Reshaping a nanobody against a DUF982 protein

A proline juts from a loop of the DUF982 domain-containing protein of Pseudaminobacter manganicus, beside a stretch of strand and helix rich in glutamate. This is the surface our binder, a nanobody, faces. Every structure and binding effect here comes from modeling, and none has been tested experimentally.

Target sequence: MNRLQFFSSVRVSRGSGHPVEDIENVAEALAFLREWPVGRRGPVYRCAFNCCSAAMAMQMTAEEARKSFTGFARITGLLVDSGTPPLPVGREAKPGTLAH

Starting nanobody: QVQLQESGGGLVQPGGSLRLSCAASGSTVSTSKVGWYRQAPGKQREPVAISLSPDNIGYAEPVKGRFTISRDNAQNKVYLQMNSLKPEDTAVYYCWLRPSKTSPGSWGQGTQVTVSS

Folding the sequences together gives this model.
């Protein structure tokens, strides 16, 4: 397996109605990130970009980069979940409450 | 080096139509992912139509059914047919092309579309 290959692809869409893209390795994730709008490059973007860049430089694993890119995709609303049911109406997800 | 040149923008009345054209060089439209983005004043650039392949096309919800993306592989061009235009479609429209999954997308210089009575 290529050292930069993801164990599983990250499925993303650029918005409702747009096609699903499979991001299968670190190079593809970086290419996606490099075209992300400059004005929307917040902390989660920078984390994903830095992790993917570190993986390209052999300072981080492809799987660690995949997890950071997945986090970016989730927070920015790009992630396409297969088979995961939506949260119930009126409940907020609280498993990662980082109030501490 | 990918170069994209948009044309066909202009001023049009509500309900009117325009066809945008994008001439590509330095890459091949038939094997690329292509699309159109737009940016209204004070807003972020947003995707309007994306064609990952001739058989895998999607549209932003506000334009679905009114806009159609297409390719002319022989002339290496991408088009956006815009029908039933509304004032909220007023924006600069950018052609977008990605030669491969490992290359970032490129945008052209943009063409202004203004929908006003």
């Amino acid at each position: 397996m290529n050292r930069l290959q993801f164990f599983s692809s990250v499925r993303v869409s650029r918005g409702s109605g747009h096609p699903v893209e499979d991001i299968e390795n670190v190079a593809e994730a970086l290419a996606f990130l490099r075209e992300w709008p400059v004005g929307r490059r917040g902390p989660v973007y920078r984390c994903a970009f830095n992790c993917c860049s570190a993986a390209m430089a052999m300072q981080m694993t492809a799987e660690e980069a995949r997890k950071s890119f997945t986090g970016f995709a989730r927070i920015t609303g790009l992630l396409v979940d297969s088979g995961t049911p939506p949260l119930p109406v009126g409940r907020e997800a609280k498993p990662g409450t980082l109030a501490h | 080096q990918v170069q994209l040149q948009e044309s066909g923008g202009g001023l049009v009345q509500p309900g009117g139509s325009l066809r945008l054209s994008c001439a590509a060089s330095g890459s091949t439209v038939s094997t690329s992912k292509v699309g159109w983005y737009r940016q209204a004043p004070g807003k972020q650039r947003e995707p309007v139509a994306i064609s990952l392949s001739p058989d895998n096309i999607g549209y932003a919800e506000p334009v679905k059914g009114r806009f159609t993306i297409s390719r002319d592989n022989a002339q290496n061009k991408v088009y956006l047919q815009m029908n039933s235009l509304k004032p909220e479609d007023t924006a600069v429209y950018y052609c977008w092309l990605r030669p491969s999954k490992t290359s970032p997308g490129s945008w052209g210089q943009g063409t202004q579309v203004t929908v006003s009575s």

Numbering runs sequentially along each chain, without an antibody scheme. At the start, the nanobody's CDR2 lies along the target's G17, H18 and P19, while CDR3 reaches from E21 to the helix bearing E28 and E35. All substitutions are in the nanobody, and each mutant is built on the running best.

Does the Y59L, T102V, S103R mutant lose or gain affinity relative to the starting design? Prediction: it loses a great deal. In CDR2, Y59 made a backbone hydrogen bond with the target's G17, while in CDR3, T102 rested on the target's A27 and S103 grazed A31. The mutant cannot be placed reliably, so the cause is unclear.

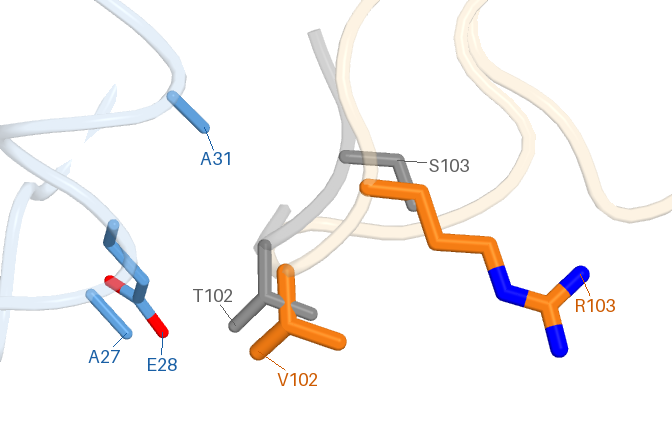
T102V and S103R overlaid on the earlier pose near target A27, E28 and A31, with old side chains gray, new ones orange and target residues blue. These views use one predicted model apiece and draw its polar contacts as dashes; the text follows the consensus of the predictions, so the two can differ.

If K33R, S103T and G105S were adopted, would they be worth keeping? Prediction: yes, binding improves. S105 keeps glycine's backbone hydrogen bond to the target's E35 and adds another, as suits a hydroxyl beside a carboxylate. T103 brushes E35, and R33 in CDR1 now just reaches the target's E21. The nanobody's W96 loses its contacts with R14 and E35, so the extra bond is only one part of a trade. This becomes the running best.

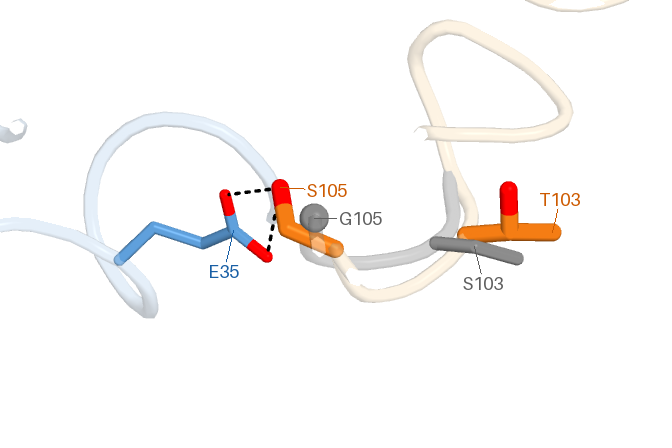
G105S and S103T beside target E35, with the old binder overlaid on the new pose.

Do I57W, G58Y and R98H strengthen binding? Prediction: no, it gets much weaker. I57 and G58 lay lightly against the target's P19 loop, where large rings may not fit. R98, in CDR3, hydrogen bonded to the backbone of the target's A31, despite the nearby positive charge of R14. No dependable complex emerges.

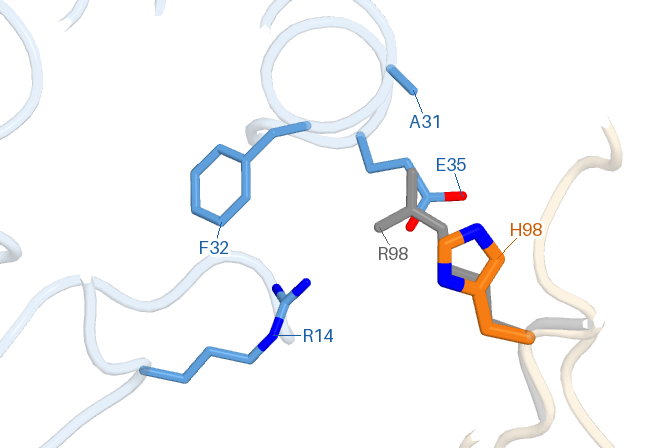
R98H overlaid on the earlier pose near target R14, A31 and E35.

Does R33N, R98I, T103N lose or gain affinity against the running best? Prediction: it loses heavily. Two positive charges vanish from a binder facing acidic residues, and isoleucine has no side-chain donor for the target's A31. Either could matter, but the mutant's position is too uncertain to tell.

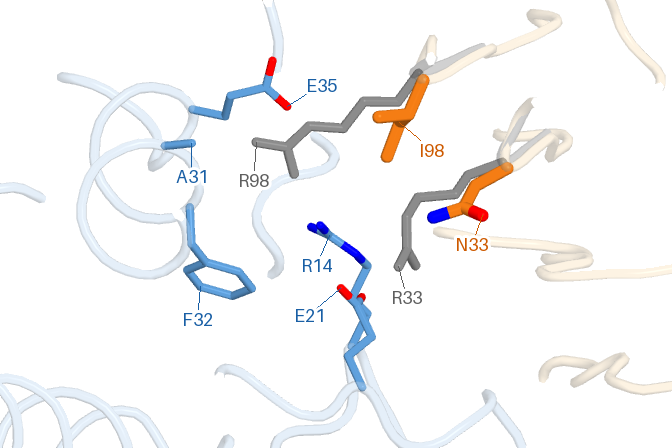
R98I and R33N overlaid on the earlier pose near target R14, E21 and A31.

Would R98F, T102H and S105Y be worth keeping? Prediction: no, binding declines sharply. All three put rings where CDR3 met the target's helix at A27, E28, A31 and E35. Crowding is plausible, though there is no trustworthy pose to inspect.

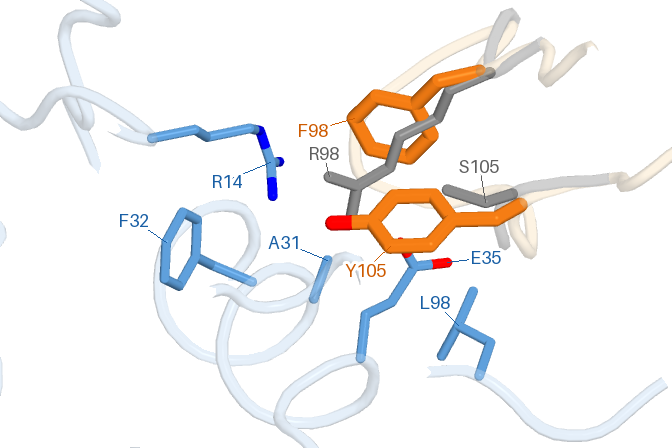
S105Y and R98F overlaid on the earlier pose near target A31, F32 and E35.

Do R33G, R98M and K101R tighten binding? Prediction: no, it weakens greatly. The nanobody shifts, and G33 and M98 find no lasting contact. K101 formed salt bridges with the target's E24 and E28, whereas R101 keeps only the E28 bridge, along with the hydrogen bond to D22's backbone. S105 also loses its backbone bond to E35.

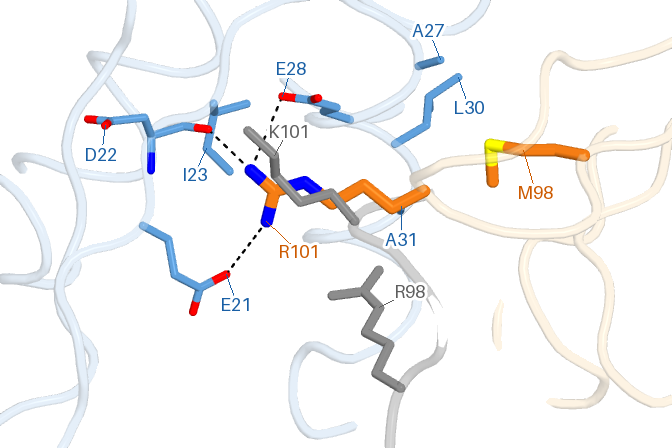
K101R and R98M with target E21, D22, E28 and A31.

Does affinity fall or rise with L52E, P104R and S105A? Prediction: it falls steeply, and the placement becomes uncertain. L52 in CDR2 lay against the target's P19 and E21, so glutamate there would put like charges together. A105 also lacks a hydroxyl to offer E35, which P104 only skimmed.

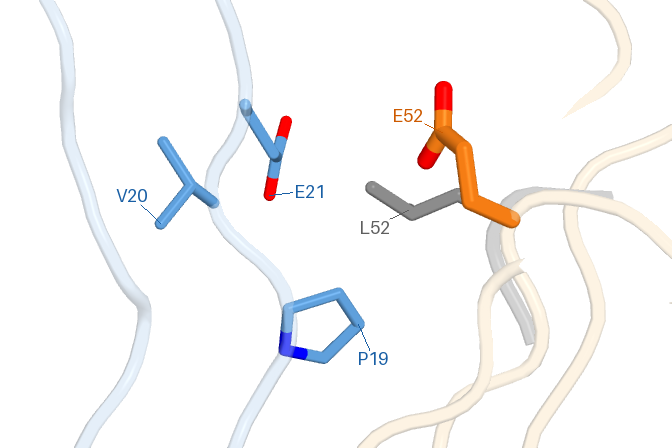
L52E overlaid on the earlier pose near target P19, V20 and E21.

Are N56D, P104N and S105R worth adopting? Prediction: no, binding is far poorer. The nanobody docks differently. D56 leaves the target's P19 and V20 for M1, N104 bonds to the backbone of V20, and R105 trades E35 for D22 and a salt bridge with E24. The new contacts apparently do not make up for the old arrangement.

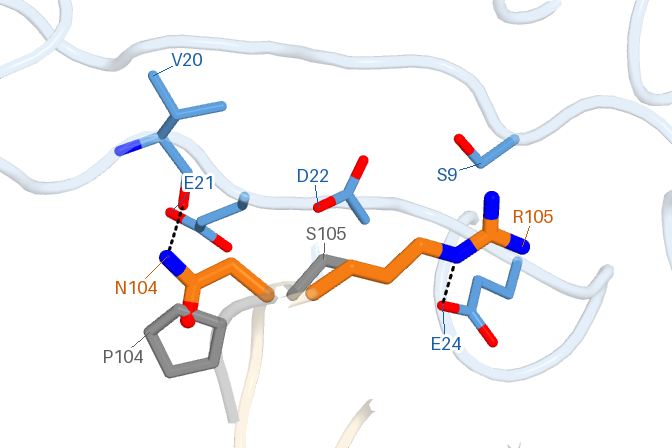
S105R and P104N near target V20, D22 and E24, with the old binder overlaid on the new pose.

Do R33N, N56L and R98S strengthen binding? Prediction: no, it drops a long way, with no reliable docking. N56, lightly touching the target's P19 and V20, turns nonpolar, and both arginines go again. Every replacement of R98 so far has fared badly, which suggests it matters, although it has never changed alone.

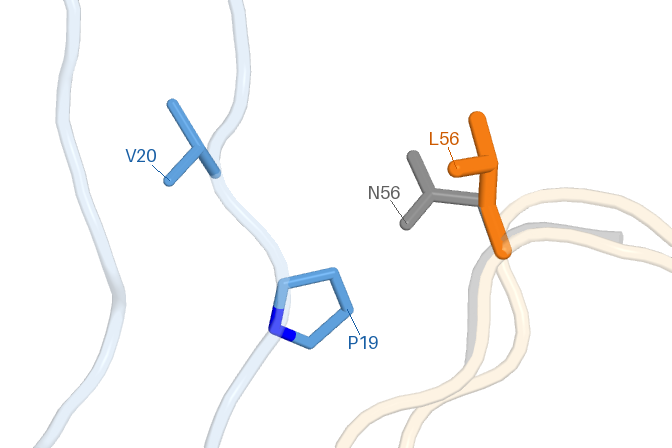
N56L overlaid on the earlier pose near target P19 and V20.

Does L52F, I57L, S105E lose or gain affinity? Prediction: it loses a lot, and the model settles on no clear complex. L52 and I57 both bordered the target's P19, which may be sensitive to their shape. E105 would also swap a hydrogen bond partner of the target's E35 for a repelling charge.

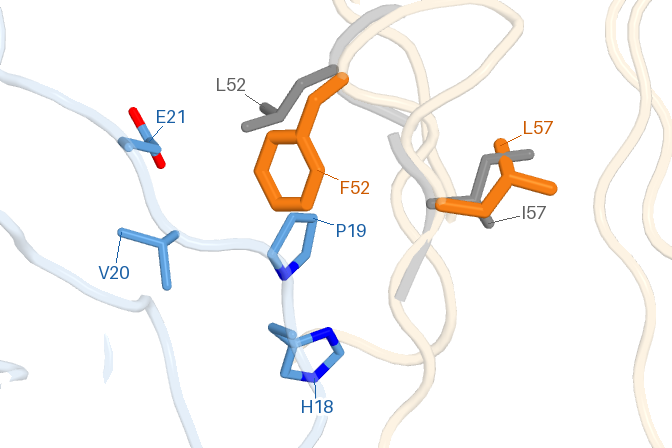
L52F and I57L overlaid on the earlier pose near target P19 and E21.

Would N56V, Y59H and T102V be worth keeping? Prediction: no, binding declines severely. These positions met the target at P19 and V20, at G17, and at A27 and E28, respectively. The mutant has no credible pose, and the old contacts do not explain why.

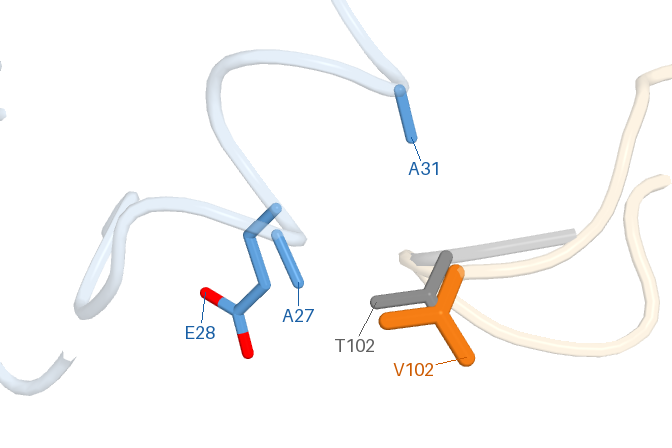
T102V overlaid on the earlier pose near target A27, E28 and A31.

Do I50M, Y59L and T102I strengthen binding? Prediction: no, it stays about the same. In CDR2, M50 keeps the target's R14 and P19 but lets go of H18. L59 retains the G17 bond, which uses only backbone atoms, and I102 still covers A27 and E28. The nanobody's N56 and E61 gain hydrogen bonds to V20's backbone and S16, while its P47 loses one to H18. The running best stands.

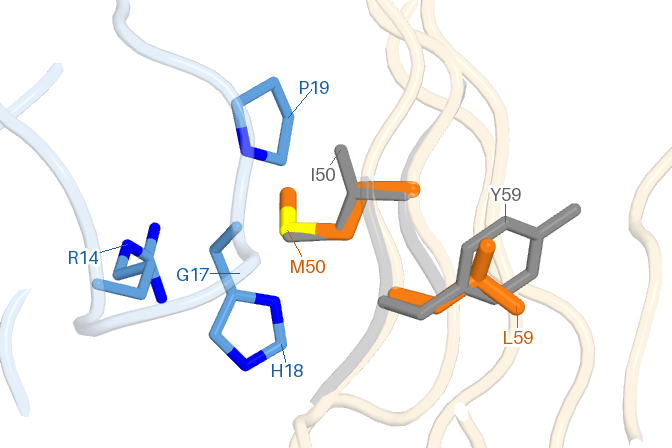
I50M and Y59L with target R14, G17, H18 and P19.

Does I50L, Y59H, T102I lose or gain affinity? Prediction: it gains. L50 gives up the target's R14 and H18 and leans on P19, a natural nonpolar partner. H59 holds the G17 bond, I102 sits on A27 and E28, and N56, E61 and P47 change as in the previous mutant. Since both carry I102, the edge over that mutant comes from position 50, 59 or both, though the contacts do not show how. This becomes the running best.

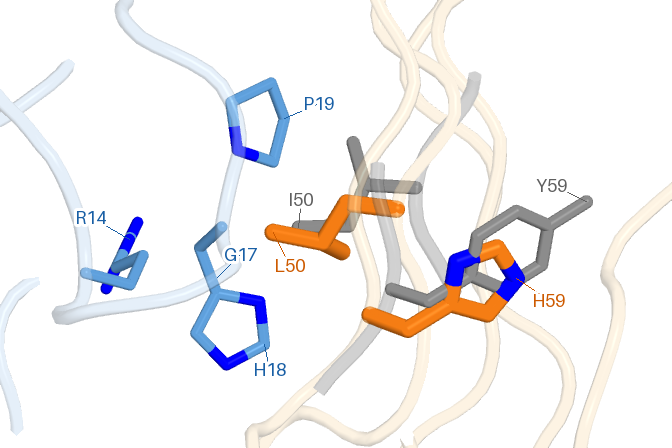
I50L and Y59H with target R14, G17, H18 and P19.

Are I57G, G58H and S105A worth adopting? Prediction: no, binding suffers badly and the pose is unresolved. G58 was close to the target's G17, H18 and P19, where a ring may be hard to accommodate. G57 removes a light touch on P19, and A105 removes the hydroxyl facing E35.

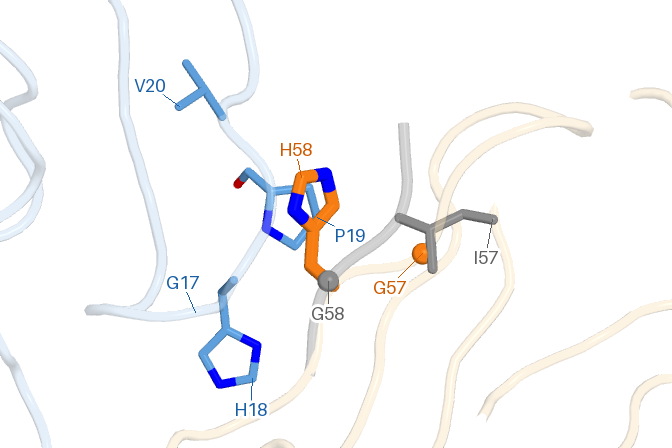
G58H and I57G overlaid on the earlier pose near target G17, H18 and P19.

Do L50Y, K101R and I102V tighten binding? Prediction: no, it is much weaker, with no convincing placement. Tyrosine adds bulk by the target's P19, valine trims the side chain over A27 and E28, and arginine replaces the lysine bridging E24 and E28. Both mutants with K101R fare poorly, hinting that lysine's shape matters as well as its charge.

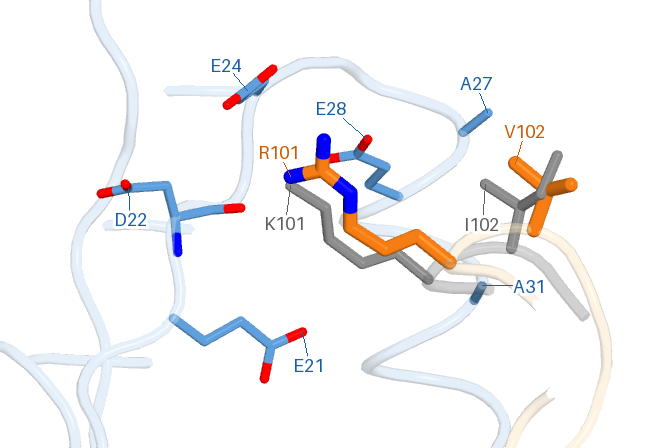
K101R and I102V overlaid on the earlier pose near target E24, A27 and E28.

Does H59W, I102G, T103S lose or gain affinity? Prediction: it loses substantially. W59 preserves the G17 bond, but G102 only skims the target's A27, E28 and A31, and S103 drifts from E35 to A31. The nanobody's P47 and W96 recover hydrogen bonds to H18 and E35, while S105 loses its backbone bond to E35. A looser fit against the helix may be responsible.

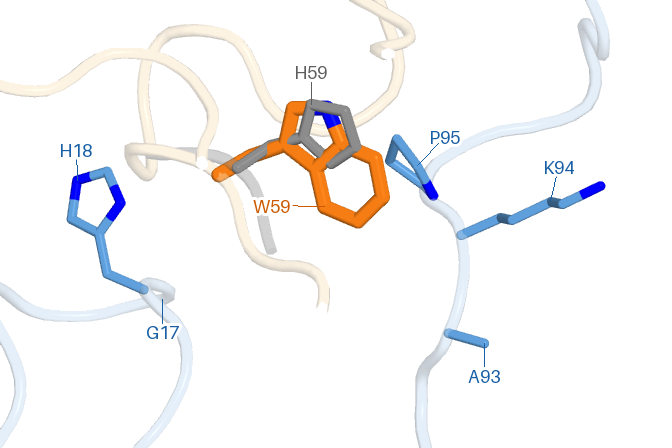
H59W near target G17 and H18, with the old binder overlaid on the new pose.

The overall best carries K33R, I50L, Y59H, T102I, S103T and G105S. It is predicted to bind far better than the start, with a confidently modeled interface in which R33 forms a salt bridge with the target's E21.

Final nanobody: QVQLQESGGGLVQPGGSLRLSCAASGSTVSTSRVGWYRQAPGKQREPVALSLSPDNIGHAEPVKGRFTISRDNAQNKVYLQMNSLKPEDTAVYYCWLRPSKITPSSWGQGTQVTVSS

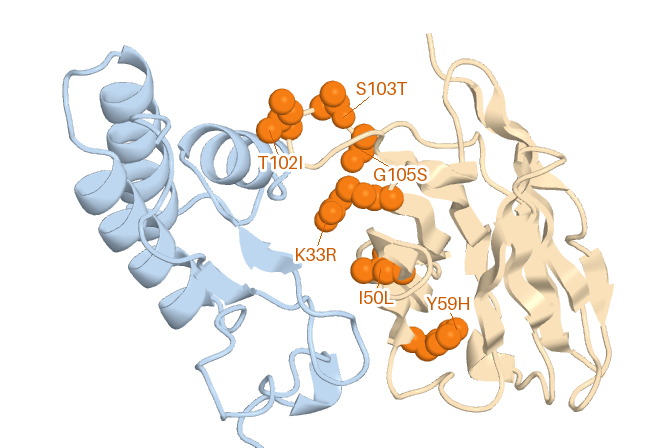
The final complex, with the target pale blue, the nanobody pale orange and changed side chains as orange spheres.

So what does this target want? Along its loop, the predictions favor leucines at nanobody positions 50 and 52 against P19, with hydrogen bonds from N56 to V20's backbone, E61 to S16, and the backbone of H59 to G17. Along its acidic face, they favor R33 for E21, K101 for D22, E24 and E28, isoleucine at 102 over A27 and E28, and a small hydroxyl at 105 for E35.

They disfavor replacing R98 or S105, adding rings at 58, putting acids near E21 or E35, and using valine or glycine at 102. Because substitutions always came in groups, these preferences are inferences from recurring patterns.